Side-chain requirements of a minibinder against a DUF6455 domain

A surface that mixes arginines with aromatic and small aliphatic side chains poses two chemical problems at once. Its charges must be paired or left in water, while the nonpolar groups beside them can be buried only by a partner of matching shape. Such a site lies on the mostly helical face of a DUF6455 domain-containing protein from Paracoccaceae, the target considered here.

The target sequence, which may be one domain of the protein, is: MMGYVEAPKAWGLTRGMGRVVGVNLTDAVVEGWLTRGELADLVDRCQACGRSEDCTRWLAHVVRAEALPAFCPNKAGIESLVAR

The starting design, a minibinder of 94 residues, is: SHHARREARRLLRRFERAVLRKFGASMSAMERQDLADAVHVGRVLIGLEGGARPAIRLIRRAIRDIARARTPEEATRVINRLRDEMLDEAVRHR

Modelled complex:
């Protein structure tokens, strides 16, 4: 699975959503909370999302939040990694 | 070893500088974050037992690839490939 090499914009948005809720996705993989394939799946969902403008706009105005917006297809997956 | 980790860290800084010198003026904030993420993953790999040698190999190739890259899009592919390769190595060495 080649998700984030071939989808740099989707990777950036997925990484940004993690950061806002305090999740470092690559650290999660190294620490074993997330497999490499699960990380690729998050990026693929973001690539297929179709709401990149909403996501970009939200990330431009939010530094830190306790929850991701409801429109994000990765909300549940990323929030499950919080406080790990 | 200590010497290998020092060399790997030097190369990682060299890679970051090479990208910024060649493409920095044309990189978006998101592309700059991609670079910072790759550098972070590199530091993690270098700090793991046995991680410095694969890091040296991967970073040297990435430096060469940046020297040959002609566009920010090509640079982003190099950055993201390096990050992914170093992450795979880090998983093997954790």
């Amino acid at each position: 699975m080649m998700g984030y090499v071939e989808a740099p914009k989707a990777w950036g948005l997925t990484r940004g959503m993690g950061r806002v809720v305090g999740v470092n996705l690559t650290d999660a993989v190294v620490e074993g909370w997330l497999t490499r394939g699960e990380l690729a799946d998050l990026v693929d969902r973001c690539q297929a999302c179709g709401r990149s403008e909403d996501c970009t706009r939200w990330l431009a105005h939010v530094v830190r939040a306790e929850a991701l917006p409801a429109f994000c297809p990765n909300k549940a997956g990323i929030e499950s990694l919080v406080a790990r | 070893s200590h010497h290998a980790r020092r060399e790997a860290r030097r190369l990682l800084r060299r890679f970051e500088r090479a990208v910024l010198r060649k493409f920095g003026a044309s990189m978006s904030a998101m592309e700059r974050q991609d670079l910072a993420d790759a550098v972070h993953v590199g530091r993690v790999l270098i700090g793991l037992e046995g991680g410095a040698r694969p890091a040296i190999r991967l970073i040297r190739r990435a430096i060469r690839d940046i020297a040959r890259a002609r566009t920010p899009e090509e640079a982003t592919r190099v950055i993201n490939r390096l990050r992914d390769e170093m992450l795979d190595e880090a998983v093997r060495h954790r």

All structures and effects on binding described here are computed, and none is measured. Each trial edits the working design, the best so far, and its edits are carried forward only if they improve on it.

The starting binder meets the target mainly through two helices. From helix 2, Met30, Gln33, Asp34 and Asp37 gather around the target's Arg15, while His40, Val41 and Val44 reach its Asp27, Thr26 and Val30. Helix 4 runs past the target's Tyr4, Val5, Trp11, Val29 and Arg36.

In the first trial, changing glutamine 33 to arginine and aspartate 34 to tryptophan seems to hurt predicted binding. Before the edits, Gln33 rests against the target's Arg15 and Asp34 forms a salt bridge with it. The variant has no reliable modelled placement. Removing an acid and adding a positive charge beside an arginine plausibly works against it, although the two effects cannot be separated.

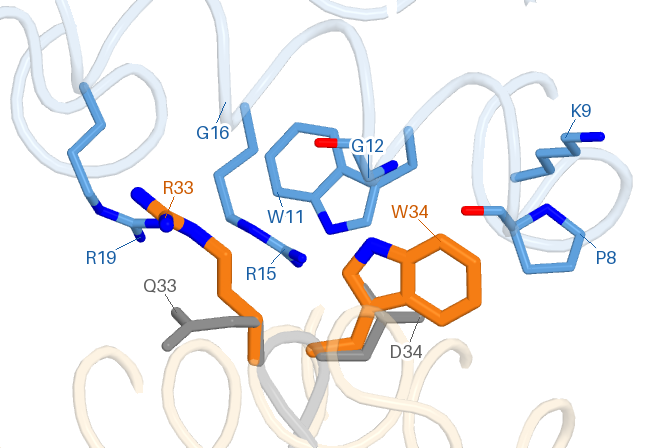
Glutamine 33 to arginine and aspartate 34 to tryptophan, overlaid on the earlier pose, with old side chains gray, new ones orange and target residues, including Trp11, Arg15 and Arg19, blue. In every panel, a dashed line is a polar contact in that particular model; the discussion ignores those that don't recur across predictions.

When introduced together, glutamine 33 to aspartate, arginine 83 to tryptophan, aspartate 84 to isoleucine and aspartate 88 to glycine have essentially no predicted effect on binding. Asp33 trades contact with the target's Arg15 for a salt bridge to Arg19. Trp83 removes a positive charge near Arg15, retains the target's Tyr4 and Trp11, reaches Leu39 and hydrogen-bonds to Thr26. Ile84 covers the target's Tyr4 and Val5 as before, but Gly88 gives up a salt bridge to Arg36. Gains and losses may cancel.

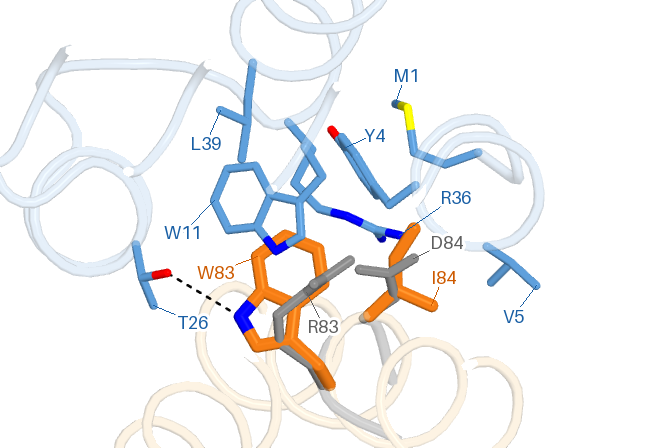
Arginine 83 to tryptophan and aspartate 84 to isoleucine, with the target's Tyr4, Val5, Trp11, Thr26 and Leu39.

After the edits of aspartate 34 to glutamate and arginine 81 to alanine, the binder is expected to lose affinity relative to the working design. Its position on the target becomes uncertain. Arg81 only grazes the target's Val5, so suspicion falls on position 34, where glutamate keeps the charge but may be too long for the bridge to Arg15.

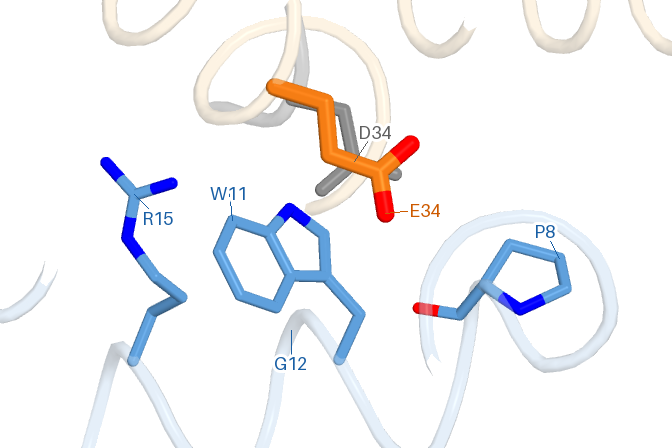
Aspartate 34 to glutamate, with the target's Pro8, Trp11, Gly12 and Arg15.

The change of threonine 76 to valine seems to do little to predicted binding. Replacing the hydroxyl with a methyl turns a marginal contact with the target's Pro8 into nonpolar packing, but this patch on helix 4 apparently contributes little.

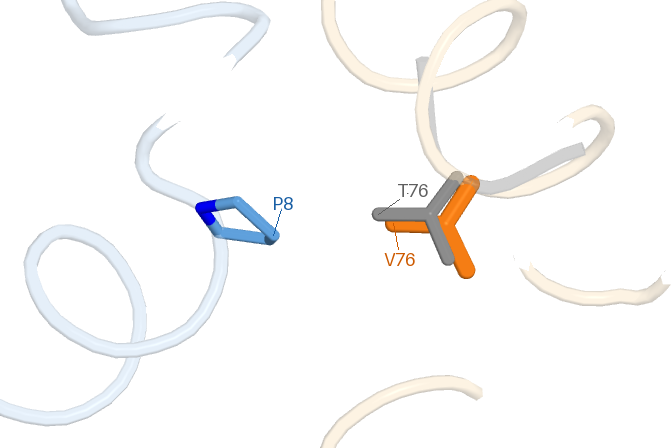
Threonine 76 to valine, with the target's Pro8.

When introduced into this binder, valine 41 to leucine greatly improves predicted binding. Both side chains lie against the target's Thr26, but leucine reaches farther from helix 2 and generally suits a helix better, so it may fill the space more snugly. Elsewhere, the binder's Gln33 gains a hydrogen bond to the target's Arg15, and its Arg94 gains one to the backbone of Val29. The binder's Arg83 leaves the target's Tyr4 and no longer crowds the like-charged Arg15. A broader settling of the interface may explain the size of the gain, and Leu41 enters the working design.

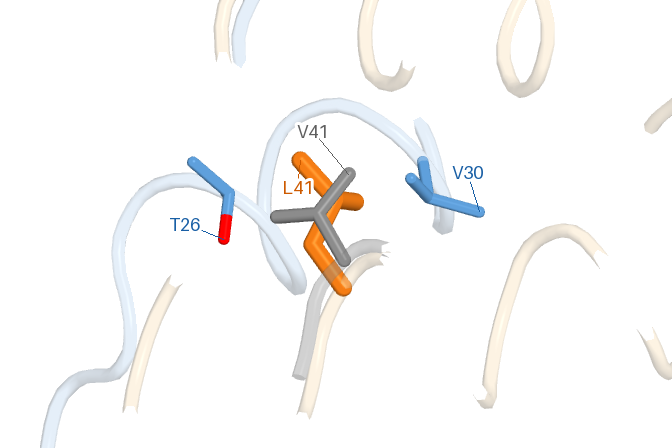
Valine 41 to leucine, with the target's Thr26 and Val30.

After the edits of aspartate 34 to glutamate, aspartate 84 to glutamate, aspartate 88 to glutamine and valine 91 to threonine, the binder is expected to show a large loss in affinity. No dependable complex emerges. The edits alter the acid paired with the target's Arg15, neutralize the one paired with Arg36, and make a nonpolar neighbour of Arg36 more polar. Disturbing both arginine sites may be too much, but no single edit can be blamed.

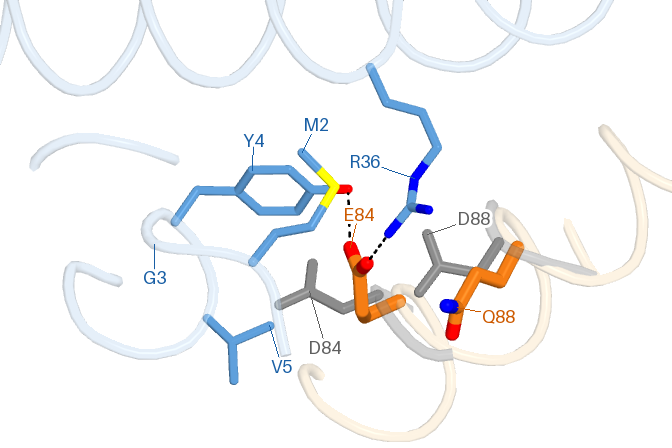
Aspartate 84 to glutamate and aspartate 88 to glutamine, with the target's Tyr4, Val5 and Arg36.

Changing arginine 81 to glutamine seems to make no real difference to predicted binding. Either side chain merely brushes the target's Val5, which suggests that the charge here is dispensable.

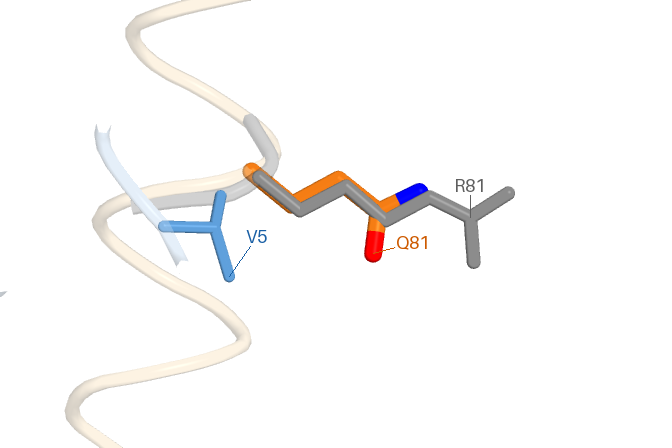
Arginine 81 to glutamine, with the target's Val5.

When combined, aspartate 34 to tyrosine, arginine 77 to phenylalanine, asparagine 80 to glutamine and arginine 81 to methionine severely impair predicted binding. The variant cannot be placed with any certainty. The original helix 4 residues make only glancing contacts around the target's Val5, so the lost salt bridge between Asp34 and the target's Arg15 is a likely contributor, though it is not isolated here.

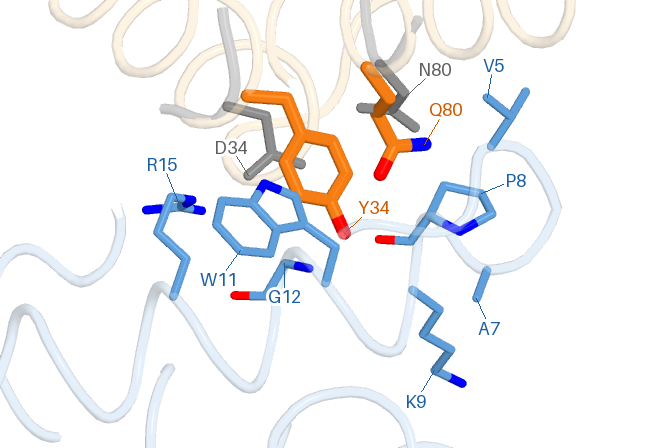
Aspartate 34 to tyrosine and asparagine 80 to glutamine, overlaid on the earlier pose, with the target's Val5, Pro8, Trp11 and Arg15.

After the edits of valine 44 to alanine, arginine 83 to glutamate, leucine 87 to aspartate and alanine 90 to phenylalanine, computed affinity falls far below that of the working design. The binding geometry is unresolved. Leu87 ordinarily covers the target's Thr26 and Val29, where an aspartate would bury a charge against uncharged groups. That is one plausible cause, alongside the new acid next to the target's Trp11 and the altered bulk near its Val30.

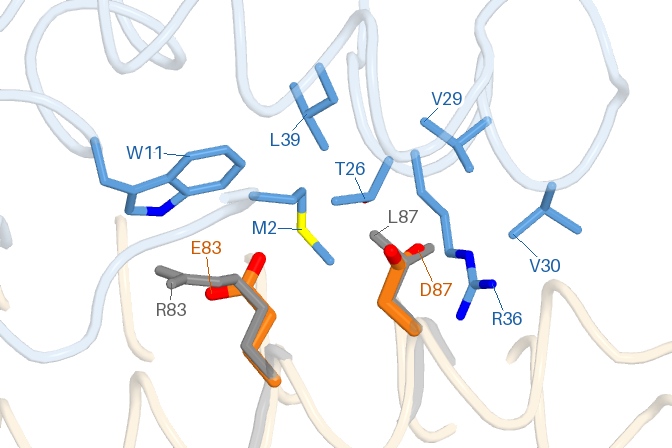
Leucine 87 to aspartate and arginine 83 to glutamate, overlaid on the earlier pose, with the target's Trp11, Thr26, Val29 and Arg36.

The change of aspartate 34 to glycine seems to hurt predicted binding. With no side chain, this position loses its salt bridge and scarcely reaches the target's Arg15. The binder's Gln33 also loses its hydrogen bond to that arginine, and Leu41 its packing against the target's Thr26. This lone edit suggests that Asp34 helps seat the whole of helix 2, although glycine may also loosen the helix itself.

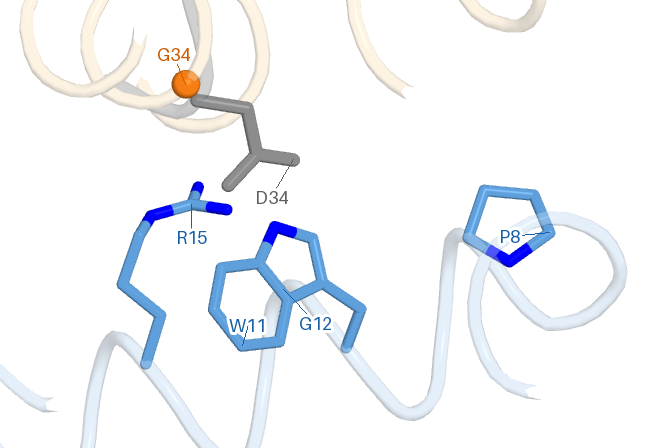
Aspartate 34 to glycine, with the target's Pro8, Trp11, Gly12 and Arg15.

When introduced alone, aspartate 84 to glutamate leaves predicted binding about where it was. The longer side chain makes firmer contact with the target's Val5, but that small addition brings no evident benefit.

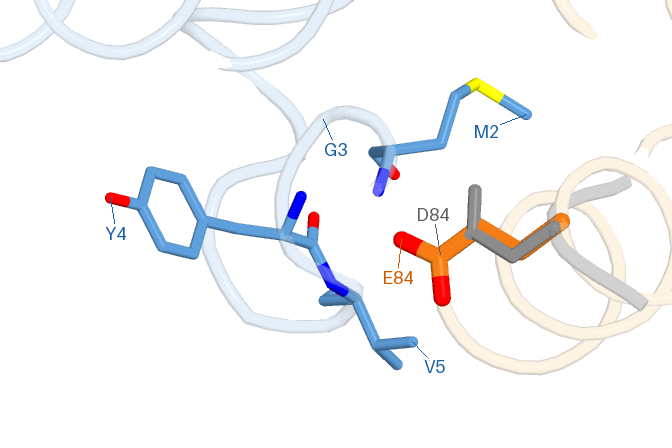
Aspartate 84 to glutamate, with the target's Tyr4 and Val5.

After the edit of aspartate 34 to glutamine, the binder is expected to lose much of its affinity. The neutral amide hydrogen-bonds to the backbone of the target's Pro8 instead of pairing with Arg15. The binder's Met30 and Gln33 both lose their hydrogen bonds to Arg15, although Gln33 still leans on it. Together with the glutamate variants, this suggests that the position needs both a negative charge and a short reach.

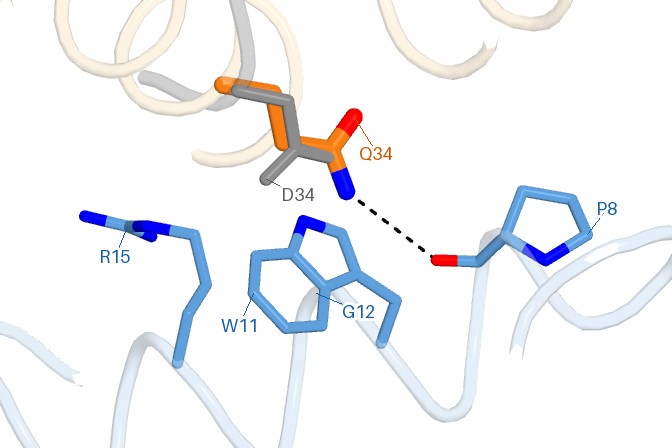
Aspartate 34 to glutamine, with the target's Pro8, Trp11, Gly12 and Arg15.

Changing asparagine 80 to tryptophan seems to hurt predicted binding badly. Asparagine sits lightly among the target's Tyr4, Val5, Pro8 and Trp11, whereas the indole settles on Pro8. The hydrogen bonds from the binder's Met30 and Gln33 to the target's Arg15 disappear, and the binder's Arg83 again approaches that like charge. The large ring may wedge the partners out of their preferred alignment.

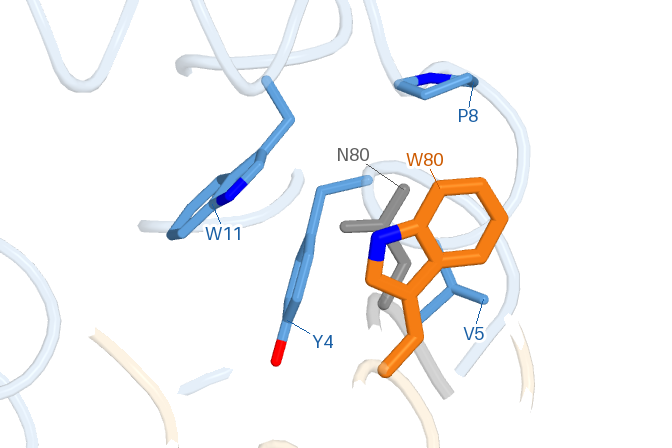
Asparagine 80 to tryptophan, with the target's Tyr4, Val5, Pro8 and Trp11.

When introduced together, glutamate 49 to proline, asparagine 80 to aspartate, arginine 83 to methionine and aspartate 84 to glutamate improve predicted binding. Asp80 lies against the target's Trp11, and Met83 against both Trp11 and Arg15, offering a flexible, neutral surface in place of a positive charge. Glu84 meets the target's Tyr4 and forms a salt bridge with Arg36, while position 49, in a loop, has no lasting contact before or after.

The binder's Gln33 now rests on the target's Arg19, and both it and Met30 lose their hydrogen bonds to Arg15, so those bonds appear not to be essential. Glu84 has made no difference alone, and the gain cannot be assigned to any one edit. All four join the working design.

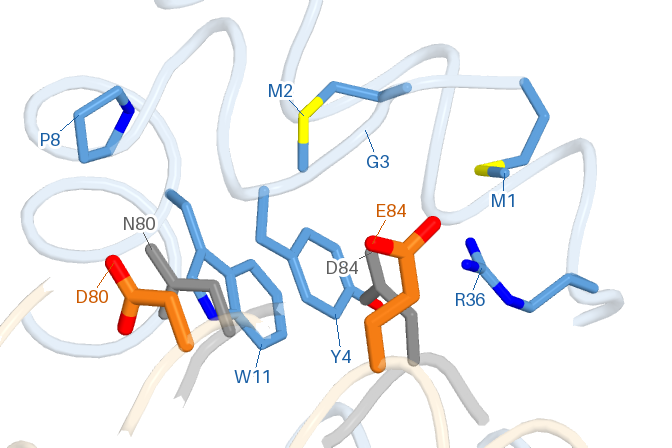
Aspartate 84 to glutamate and asparagine 80 to aspartate, with the target's Tyr4, Pro8, Trp11 and Arg36.

After the edits of aspartate 37 to isoleucine and methionine 83 to aspartate, the binder is expected to show a steep drop in affinity. In the working design, Asp37 bridges the target's Arg15 and Arg19, whereas isoleucine only skims Arg19, Asn24 and Thr26. Asp83 gives up the packing on the target's Trp11, and the binder's Arg94 slips off Val30. Both Asp83 and Asp80 now pair with the target's Arg15, yet these bridges do not compensate, so the placement of an acid seems to matter as much as its charge.

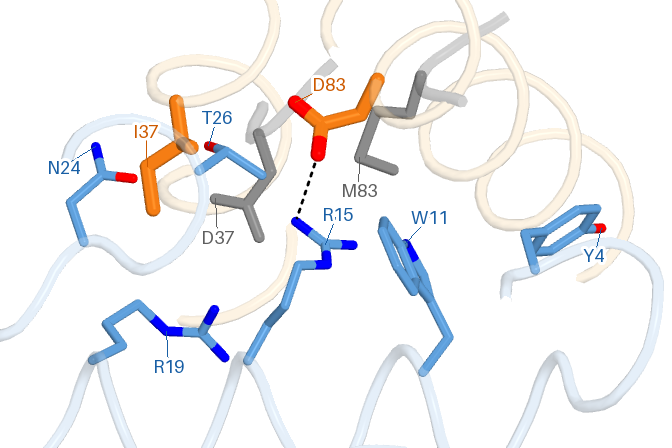
Methionine 83 to aspartate and aspartate 37 to isoleucine, with the target's Trp11, Arg15, Arg19 and Thr26.

The change of aspartate 37 to phenylalanine seems to be very damaging to predicted binding. It leaves the binder without a credible modelled position. An aromatic ring can stack on arginine, but here it apparently cannot replace a compact carboxylate shared by the target's Arg15 and Arg19.

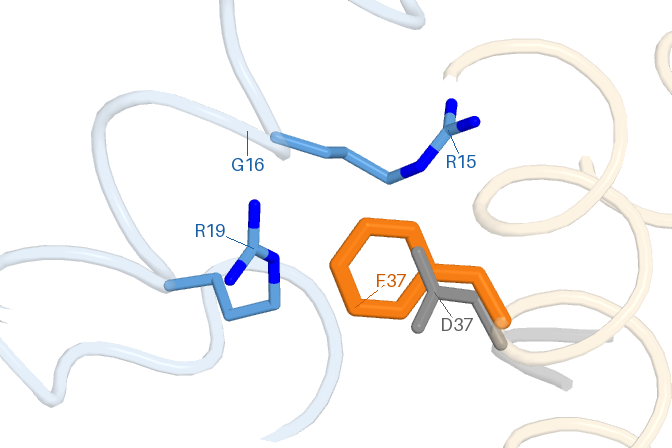
Aspartate 37 to phenylalanine, with the target's Arg15, Gly16 and Arg19.

When introduced as a pair, aspartate 37 to phenylalanine and arginine 94 to tyrosine strongly impair predicted binding. The arrangement of the complex is again uncertain. The binder's terminal Arg94 normally hydrogen-bonds to the backbone of the target's Val29 and lies on Val30. Since Phe37 alone produces a large loss, the trial shows little about tyrosine except that it offers no rescue.

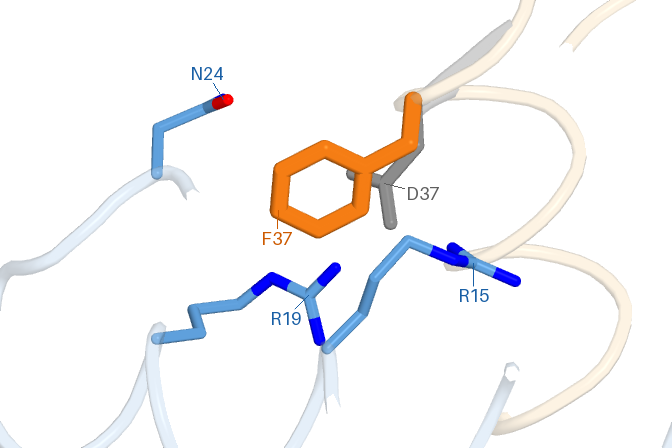
Aspartate 37 to phenylalanine, overlaid on the earlier pose, with the target's Arg15, Arg19 and Asn24.

After the edits of glutamine 33 to alanine, histidine 40 to proline, leucine 87 to proline and arginine 94 to methionine, expected affinity is far lower than that of the working design. No well-defined pose results. The edits remove His40, which hydrogen-bonds to the target's Asp27, and Leu87, which covers its Thr26, Val29 and Arg36. Proline cannot donate a backbone hydrogen bond, so placing one in each binding helix may also distort the scaffold.

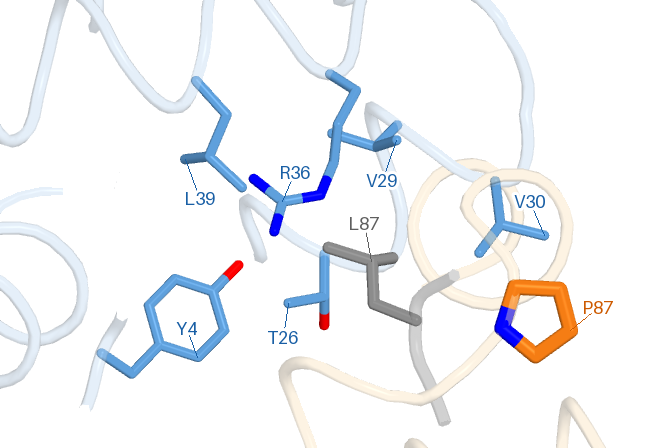
Leucine 87 to proline, overlaid on the earlier pose, with the target's Thr26, Val29, Val30 and Arg36.

Changing glutamate 31 to methionine and aspartate 80 to asparagine seems to help predicted binding. Position 31 makes no persistent contact in either form, and the restored Asn80 lies on the target's Trp11 just as aspartate does. The only new contact is between the binder's Arg77 and the target's Val5. A neutral amide may sit more comfortably beside the indole, but the contacts do not clearly explain the gain or divide it between the edits. Both are kept.

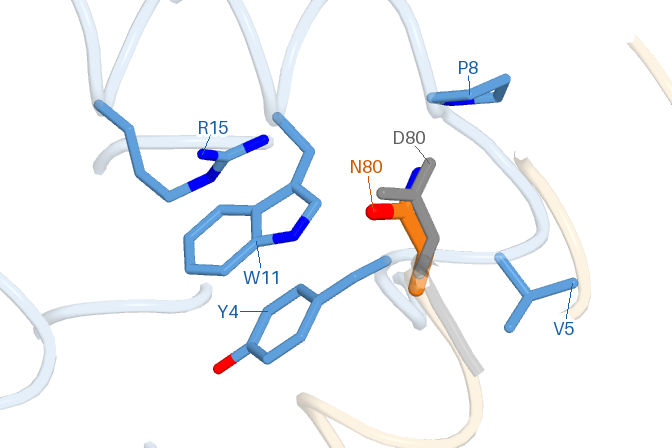
Aspartate 80 to asparagine, with the target's Tyr4, Val5, Pro8, Trp11 and Arg15.

This variant is the best design overall, with a confidently modelled interface and predicted binding far better than at the start. It differs from the starting design by Met31, Leu41, Pro49, Met83 and Glu84.

Its sequence is: SHHARREARRLLRRFERAVLRKFGASMSAMMRQDLADAVHLGRVLIGLPGGARPAIRLIRRAIRDIARARTPEEATRVINRLMEEMLDEAVRHR

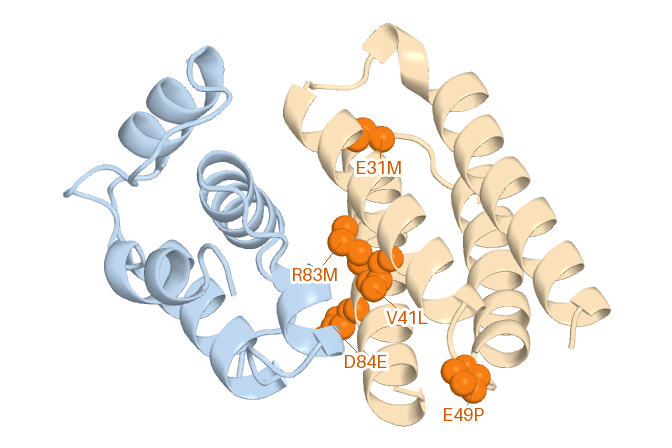
The whole final complex, with the target pale blue, the binder pale orange and the side chains that differ from the start as orange spheres.

For this target, the predictions favor short acids at binder positions 34 and 37, with Asp34 paired to the target's Arg15 and Asp37 shared between Arg15 and Arg19. Every variant that replaces either fares worse, even with glutamate at 34. They also favor leucine at 41 against the target's Thr26, the only lone edit to give a gain.

On helix 4, the predictions favor a small side chain such as asparagine at 80 beside the target's Trp11. Support is less direct for methionine at 83, for Leu87 over the target's Thr26 and Val29, and for acids at 84 and 88 facing its Arg36. The binder's Met30, His40, Val44 and Arg94 complete the modelled interface, though none is tested alone, while positions 76 and 81 tolerate the single edits tried. The results argue against neutral or bulky replacements for the helix 2 aspartates and against tryptophan at 80 and, more tentatively, against acids at 83 or 87 and proline within the binding helices.